# Recognition of an HTH cro/C1-type domain-containing protein by a minibinder

A single phenylalanine supplies the only aromatic ring at this site on the target, an HTH cro/C1-type domain-containing protein. From it, a helical surface rich in alanine and methionine runs past a glutamine toward a cluster of basic side chains.

Target sequence: MSPRKLQWKKNTSAMRMLGAQLAAFRQASGYTQRALGERVIAGEETIASIEQGRRPLLPDLAETLDKLLDTKGALSVAVENMPEIDLFPLYAEQYMEHEREAIALSWYDALVVPGLLQTEAYARAVLRQRVPAYDEDEIEAKTAARIGRQEILHRKCPPTLSFVVWEPVLHVGVGGPQTRRDQLRHLRECAELPGLTLQFLPMSAPSHAGLNGPFTLLETPDHQHLAYTEGQRGSQWVSDLDEVSTLAHKYAMLRSQALTPEESKSLLDRLLGEQ

The starting design is a 73-residue minibinder that meets this surface with its N-terminal loop and its first two helices.

Starting sequence: MERELTPEEEEIFEELDEEFDEFPEALAKAAQDPEGRPAAVEISLLYFKVLKGDGREALEELRELVARILGES

Predicted structure:
């Protein structure tokens, strides 16, 4: 058996065992899969898939299930002790759930304007560059979803939001000159929103804490600290407390290395005044 | 990065896989009562320890625990 095929079987085996543990604790607590799925906002099909080993049980859902099923943390301990599994396809969906619920969010980006701050035209232009290409219906759906996420900026009680963006992002002509100009104007408006801090990391900085790429930090309503990174091989949830702490320290350094919020607004005003 | 498994590690995994059906059965039986919950948790933890390598002792412990649980009725 090839090493890759054996590793895939081990991953599947681990998920089947964790799924069996969930099924046993659910049944002991008297829940059907449907009733449990409704209580955890995951749906009956998600519970069934996890129990059958077709979908991984992720740390946040495990914690929620531990509380609901009164397991004394048993599912979370099991998740922590599982062999390492490549879960790239599911992390983005879980991220969106946590983003929607967050009370605080800190976002460093060096490649594009953060999705929460994108105009519709900018978002569409970014999505058109995907390889392999999306068809037009996919582009429109994903654009609408990205814009829909931005409702969190305008809530009565918005989360505390911090963005640090590497200055070259402002100069790149994503979508062409008009789209760039409209995007810069939108950023300038976002910088005035209550609870939102926008800073730019200047090109002149000789080195900085963000050289390893973009990341996002979130705080949940129950004060959990989560981190999310994205790279060429997909997205990763960072659940290890030491790694989350390291990223939090990196973000603090980035805020210190960036232009102040007022200097950042002045940079935007200057760019908007140029032809 | 994946590492290559030793022949012993492959053999242990194959034994674990062939015996899989008994582990969820024992786990479910143990979990029926609150007093059995620690044993149900131990089944999962031993199972994962076997999967992480160097697991012959963990597999033997898992087999003994499962046999005790299934043999109690």
């Amino acid at each position: 058996m090839s090493p890759r095929k054996l590793q895939w079987k081990k991953n599947t085996s681990a998920m089947r065992m964790l799924g069996a543990q969930l099924a046993a604790f659910r049944q002991a607590s008297g829940y059907t899969q449907r009733a449990l799925g409704e209580r955890v906002i995951a749906g009956e099909e998600t519970i069934a898939s996890i129990e059958q080993g077709r979908r991984p049980l992720l740390p946040d859902l495990a914690e929620t299930l531990d509380k609901l099923l009164d397991t004394k943390g048993a599912l979370s301990v099991a998740v922590e002790n599982m062999p390492e599994i490549d879960l790239f396809p599911l992390y983005a969906e879980q991220y969106m759930e946590h983003e929607r619920e967050a009370i605080a969010l800190s976002w460093y980006d060096a490649l594009v304007v953060p999705g929460l701050l994108q105009t519709e035209a900018y978002a569409r232009a970014v999505l058109r560059q995907r390889v392999p290409a999306y068809d037009e219906d996919e582009i429109e759906a994903k654009t609408a979803a990205r814009i829909g996420r931005q409702e969190i900026l305008h809530r009565k009680c918005p989360p505390t939001l911090s963005f640090v963006v590497w200055e070259p992002v402002l100069h790149v002509g994503v979508g062409g000159p008009q789209t760039r100009r409209d995007q810069l104007r939108h950023l300038r408006e976002c910088a005035e929103l209550p609870g939102l801090t926008l800073q730019f990391l200047p090109m002149s900085a000789p080195s900085h804490a963000g050289l390893n790429g973009p990341f996002t930090l979130l705080e949940t309503p129950d004060h959990q600290h989560l981190a999310y990174t994205e790279g060429q091989r997909g997205s990763q949830w960072v659940s290890d407390l030491d790694e989350v702490s390291t990223l939090a320290h990196k973000y603090a350094m980035l805020r210190s290395q960036a232009l102040t919020p007022e200097e950042s607004k002045s940079l935007l005003d200057r760019l908007l005044g140029e032809q | 990065m994946e590492r290559e498994l030793t022949p012993e590690e492959e053999e242990i995994f194959e034994e674990l896989d062939e015996e899989f059906d008994e582990f969820p059965e024992a786990l479910a039986k143990a979990a029926q009562d609150p007093e059995g919950r620690p044993a149900a948790v131990e089944i999962s933890l031993l199972y994962f320890k076997v999967l992480k390598g160097d697991g012959r002792e963990a597999l033997e412990e898992l087999r003994e625990l499962v046999a005790r649980i299934l043999g109690e009725s």

All structures and binding effects described here are predicted by computation, and none has been measured. Each candidate introduces several swaps into the reference, the best design so far, and is compared with it.

## 1. The face of helix 2

S44I+F48L+L51M is predicted to weaken binding greatly, so the starting design remains the reference. Binder Phe48 spans a hydrophobic patch that includes target Ala14, Met17, Leu18 and Pro83, whereas leucine keeps only target Ala78, Asn81 and Met82. Binder Met51 also withdraws from target Ala14 and Pro83, and Ile44 trades a hydrogen bond to target Gln21 for packing. Poorer coverage of the patch is a plausible cause, though no swap is isolated.

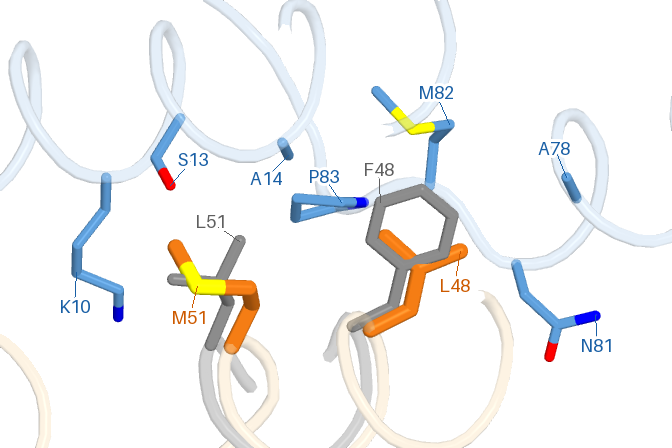
F48L and L51M near target Lys10, Ala14, Met82 and Pro83, with old side chains gray, new ones orange and target residues blue. Here and below, any dashes link polar atoms that lie close in one sampled model; the description keeps to bonds found in a majority of the models.

## 2. Hydrophobic positions on both helices

Predicted affinity decreases with F13L+L27M+L51M, and the swaps are dropped. The ring of binder Phe13 lies against target Leu6, Lys9 and Lys10, while the smaller leucine finds no lasting partner. Binder Met27 and Met51 preserve the packing of the leucines they replace, although the backbone hydrogen bond from position 51 to target Lys10 disappears. Lysine stems offer a nonpolar surface, which a broad ring may cover best.

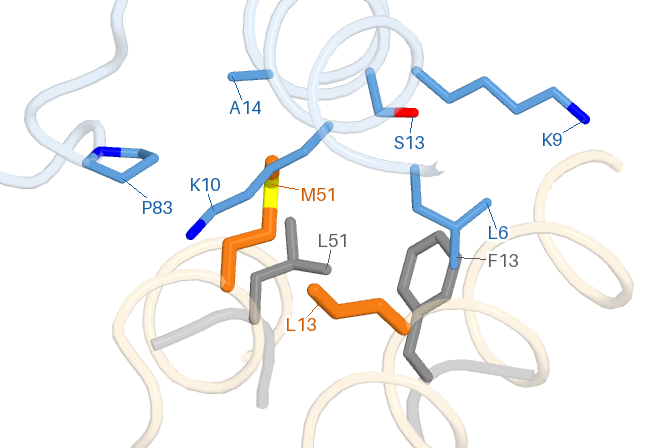
L51M and F13L beside target Leu6, Lys9, Lys10, Ala14 and Pro83.

## 3. The loop and the middle of helix 1

L5P+D17E is favored by the calculation and becomes the reference. Binder Asp17 only grazes target Arg16, but glutamate, one methylene longer, forms a salt bridge with it and a hydrogen bond to target Ser13. In the binder loop, Pro5 retains contact with target Leu6 and adds target Pro3. Either longer reach or a stiffer, better-seated loop could contribute.

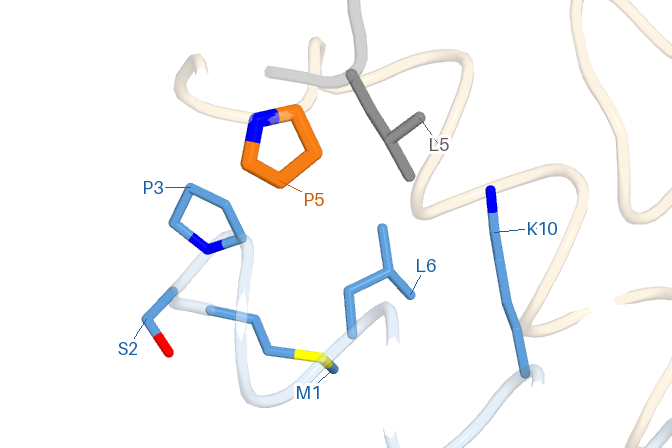
L5P beside target Met1, Pro3 and Leu6.

## 4. Binder positions 2 and 27

The candidate E2I+L27S is predicted to bind more weakly and is set aside. Binder Leu27 rests on target Met17 and Gln21; serine exchanges this packing for a hydrogen bond to the glutamine. Binder Phe48 also loses touch with target Met17 and Leu18. The new polar bond, together with a contact between binder Ile2 and target Arg4, apparently fails to repay the lost nonpolar burial.

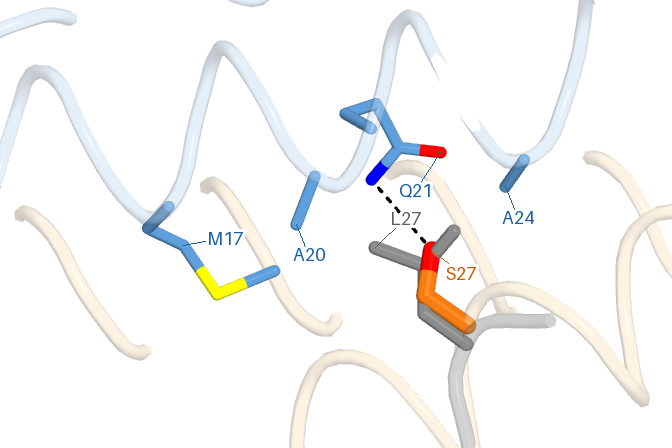
L27S opposite target Met17, Ala20, Gln21 and Ala24.

## 5. Three separate parts of the interface

With P5L+L27R+L45A, predicted binding is sharply reduced, and the reference stands. Shortening binder Leu45 to alanine removes its packing against target Val77 and leaves only a faint contact with target Asn81. Binder Arg27 brings a charge alongside the nonpolar target Met17 and Ala20, while binder Leu5 gives up target Pro3. The hydrogen bond between binder Ser44 and target Gln21 also goes, so several losses may add together.

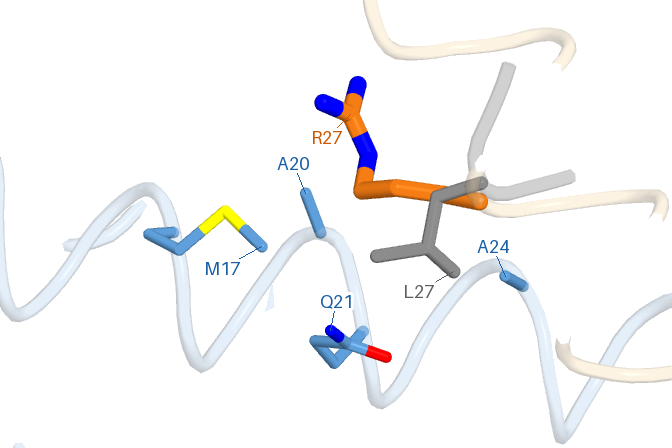
L27R beside target Met17, Ala20 and Gln21.

## 6. Binder positions 2, 13 and 40

E2L+F13A+A40I is strongly disfavored by the calculation and is not retained. Alanine leaves almost none of the contact that binder Phe13 makes with target Leu6, Lys9, Lys10 and Ser13. Binder Glu17 switches from target Ser13 and Arg16 to target Lys9. Binder Leu2 and Ile40 both gain contacts, which makes the missing ring the leading suspect, consistent with candidate 2.

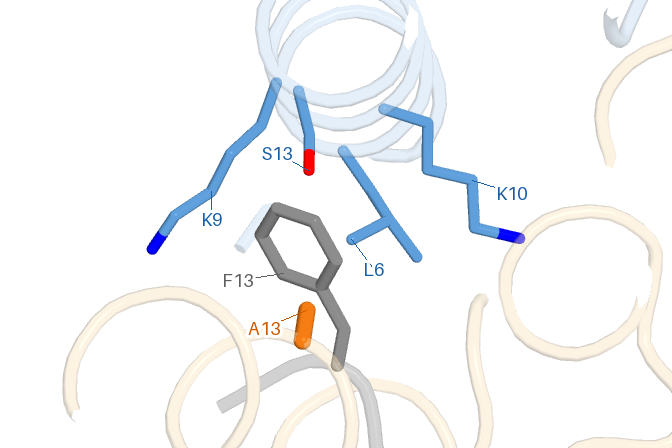
F13A facing target Leu6, Lys9, Lys10 and Ser13.

## 7. Small side chains on both helices

Predicted affinity increases with P24V+V41G+S44V, and all three swaps enter the reference. Binder Val44 replaces serine's hydrogen bond to target Gln21 with packing against both that residue and target Met17. Binder Val24 keeps the contact with target Ala20 and restores a backbone NH to helix 1. Gly41 largely gives up target Ala74, but nearby binder Arg37 now lies against target Phe25 and bonds to the backbone of target Leu69. The helices may settle more comfortably, although the credit cannot be divided among the swaps.

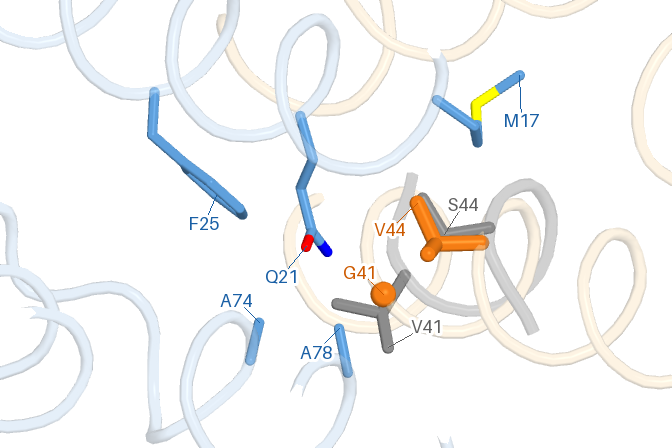
S44V and V41G near target Met17, Gln21, Phe25 and Ala74.

## 8. The later turns of helix 1

V24A+A31I leaves predicted binding essentially unchanged, so the reference is kept. Binder Ile31 touches the same target residues as alanine, Ala24 and Phe25, while the shortened side chain at binder position 24 scarcely reaches target Ala20. Binder Arg37 loses its hydrogen bonds to the backbone of target Leu69 and Asp70, suggesting that they are dispensable or compensated.

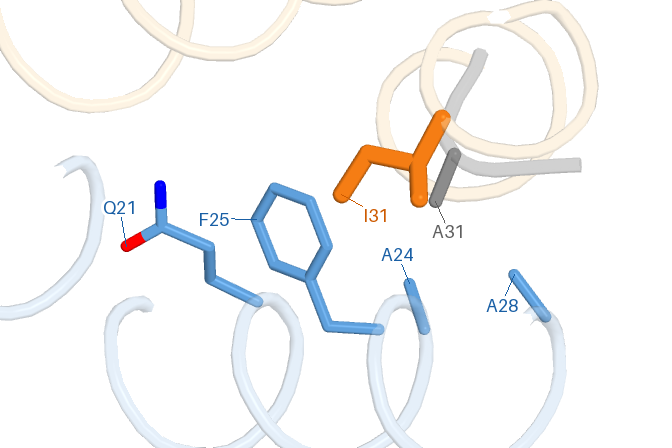
A31I beside target Ala24, Phe25 and Ala28.

## 9. Binder positions 5 and 51

P5L+L51K is predicted to weaken binding and is discarded. Binder Leu51 nestles among target Lys10, Ser13, Ala14 and Pro83. Lysine keeps only the proline from that packing, but makes hydrogen bonds to target Ser13 and the backbone of target Lys10 and Asn11, plus a salt bridge to target Asp86. These bonds may not cover the cost of stripping water from a charge. The binder loop also shifts, with Leu5 meeting target Gln7 instead of Pro3 and Leu6.

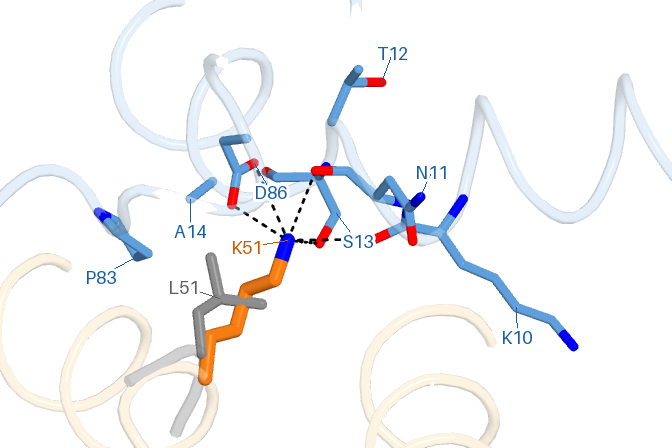
L51K near target Lys10, Asn11, Ser13, Pro83 and Asp86, with the old binder laid onto the new pose.

## 10. Around target Met17 and Gln21

For L27Y+G41N+Y47R, predicted affinity decreases steeply, and no swap is kept. Binder Tyr27 extends to target Ala24, while binder Ala31 loses both that residue and target Phe25. Binder Asn41 adds a hydrogen bond to target Gln21, and Arg47 preserves tyrosine's bond to target Ser13 but puts a charged side chain against target Met17. Crowding or the lost ring at position 47 could be responsible; the contacts alone do not explain so large an effect.

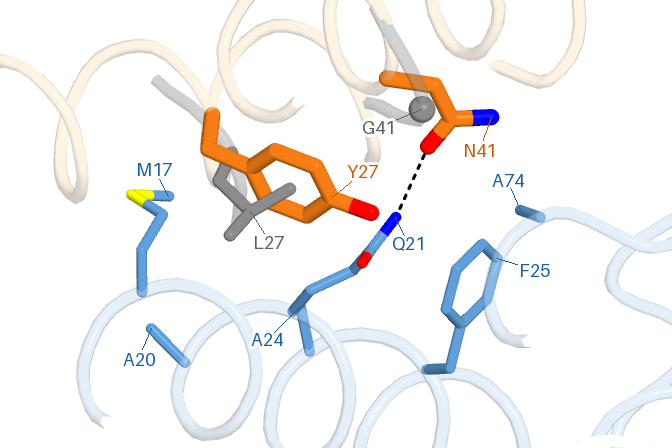
L27Y and G41N around target Met17, Gln21, Ala24 and Phe25.

## 11. Two binder glutamates

The calculation is indifferent to E2D+E17V, and the reference stays. Binder Asp2 loses the salt bridge to target Arg4, and Val17 forfeits both the bridge to target Arg16 and the hydrogen bond to target Ser13. Surface ion pairs compete with water and often yield little net energy, which may apply here. The result cautions against crediting Glu17 alone for candidate 3.

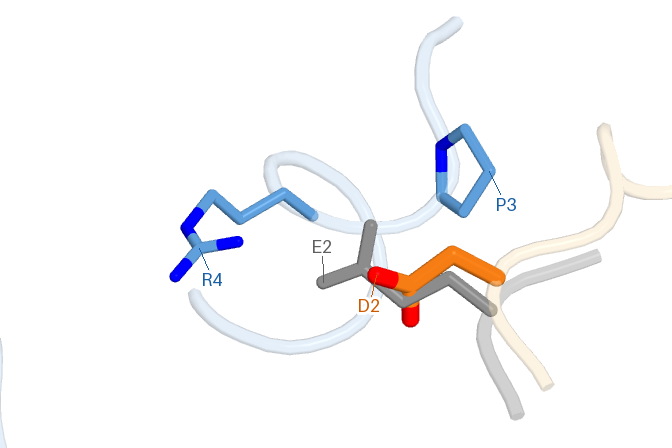
E2D beside target Pro3 and Arg4.

## 12. The early turns of helix 2

Predicted binding is about the same with R37Y+V44T, which is not carried forward. Binder Tyr37 stays against target Phe25 and touches target Thr71, but lacks arginine's hydrogen bonds to the target backbone. Binder Thr44, similar in shape to valine, retains target Met17 and Gln21 and adds a hydrogen bond to the latter. Preserved packing may matter more than either polar change, unless the two cancel.

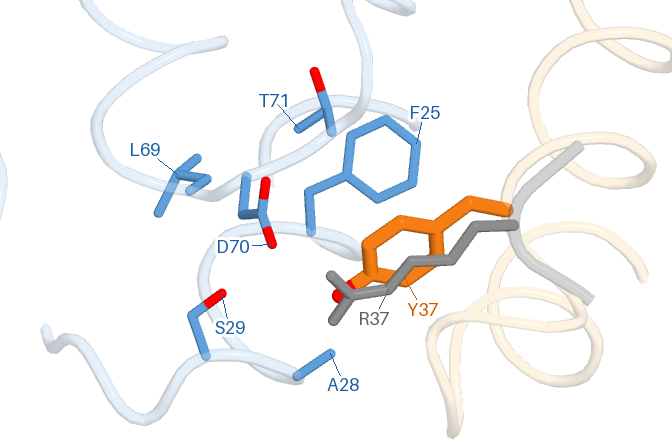
R37Y near target Phe25, Leu69, Asp70 and Thr71.

## 13. Within the N-terminal loop

R3Y+P5L has no appreciable effect on predicted affinity, leaving the reference in place. Binder position 3 only brushes target Pro3 with either side chain, and Leu5 here retains both of proline's partners, target Pro3 and Leu6. Proline thus seems optional, which points toward the accompanying helix swaps as the liabilities in candidates 5 and 9.

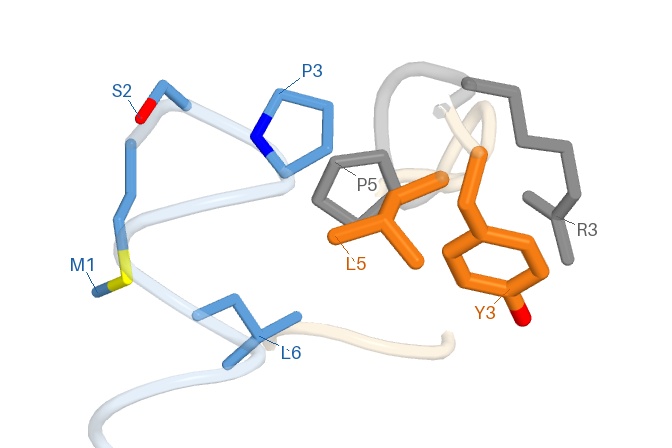
P5L and R3Y alongside target Met1, Pro3 and Leu6.

## 14. The tip of the binder chain

With E2W+R3E, predicted binding is effectively unchanged, and neither swap is adopted. Binder Trp2 keeps the contact with target Pro3 but cannot form the salt bridge to target Arg4. Position 3 remains marginal after its charge is reversed. Tolerance of such different chemistry suggests that this tip contributes little.

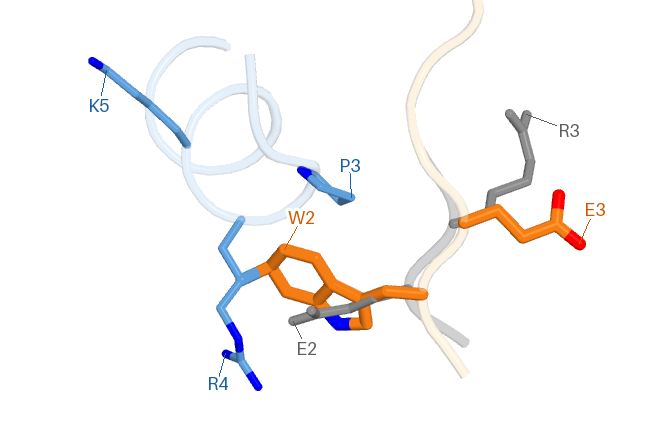
E2W and R3E near target Pro3, Arg4 and Lys5.

## 15. Binder positions 2, 10 and 27

E2I+E10I+L27W is predicted to bind more weakly than the reference, which is retained. Binder Trp27 spreads onto target Ala24 and Phe25, while binder Ala31 loses both and binder Arg37 leaves the target ring. As with tyrosine, the bulkier residue appears to displace its neighbors. Binder Ile10 also lacks glutamate's hydrogen bond to the backbone of target Met1, and Ile2 lacks the bridge to target Arg4, so the cause may be shared.

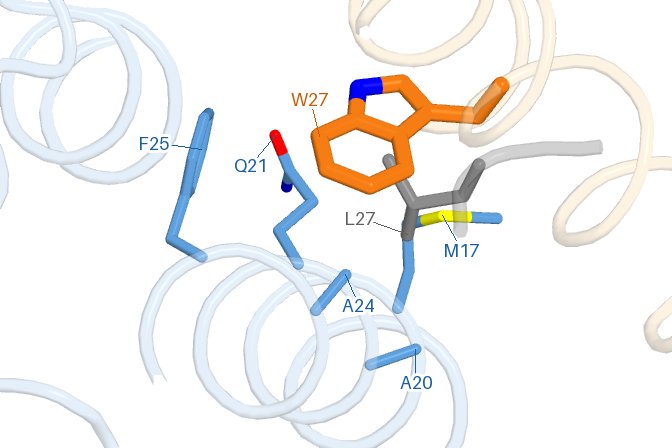
L27W against target Gln21, Ala24 and Phe25.

## The resulting design

Candidate 7 is the best design overall. It carries L5P+D17E+P24V+V41G+S44V and is predicted to bind much more tightly than the starting design, with a confidently modelled interface.

Final sequence: MEREPTPEEEEIFEELEEEFDEFVEALAKAAQDPEGRPAAGEIVLLYFKVLKGDGREALEELRELVARILGES

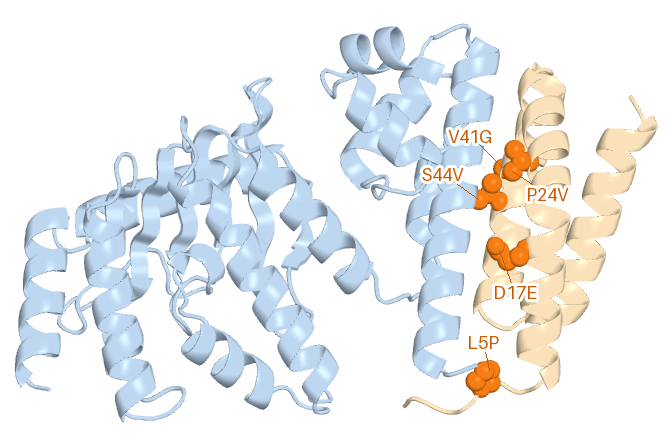
The whole final complex, with the target pale blue, the binder pale orange and side chains that differ from the start shown as orange spheres.

## What this target wants from a binder

The predictions favor a continuous nonpolar face with carefully sized side chains, although every assignment is inferred from combined swaps. Binder Phe13 covers target Leu6, Lys9 and Lys10, while binder Phe48 and Leu51 cover the patch around target Ala14 and Pro83, flanked by binder Leu45 on target Val77. Binder Tyr47 combines a hydrogen bond to target Ser13 with packing on target Met17, which the unvaried binder Phe20 also touches.

Near target Gln21, the calculation prefers leucine at binder position 27, since candidates bearing methionine, serine, arginine, tyrosine or tryptophan there all fare worse. Valine or threonine suits binder position 44, in the company of Gly41. Against target Phe25, the binder can offer alanine or isoleucine at 31 and arginine or tyrosine at 37. The loop at positions 2, 3 and 5 is permissive, as is position 17.

The predictions argue against shrinking binder Phe13, Leu45 or Phe48, placing charges at 27, 47 or 51, and crowding position 27 with a ring. Across these candidates, preserving well-fitted packing is a better guide to predicted affinity than adding hydrogen bonds or salt bridges.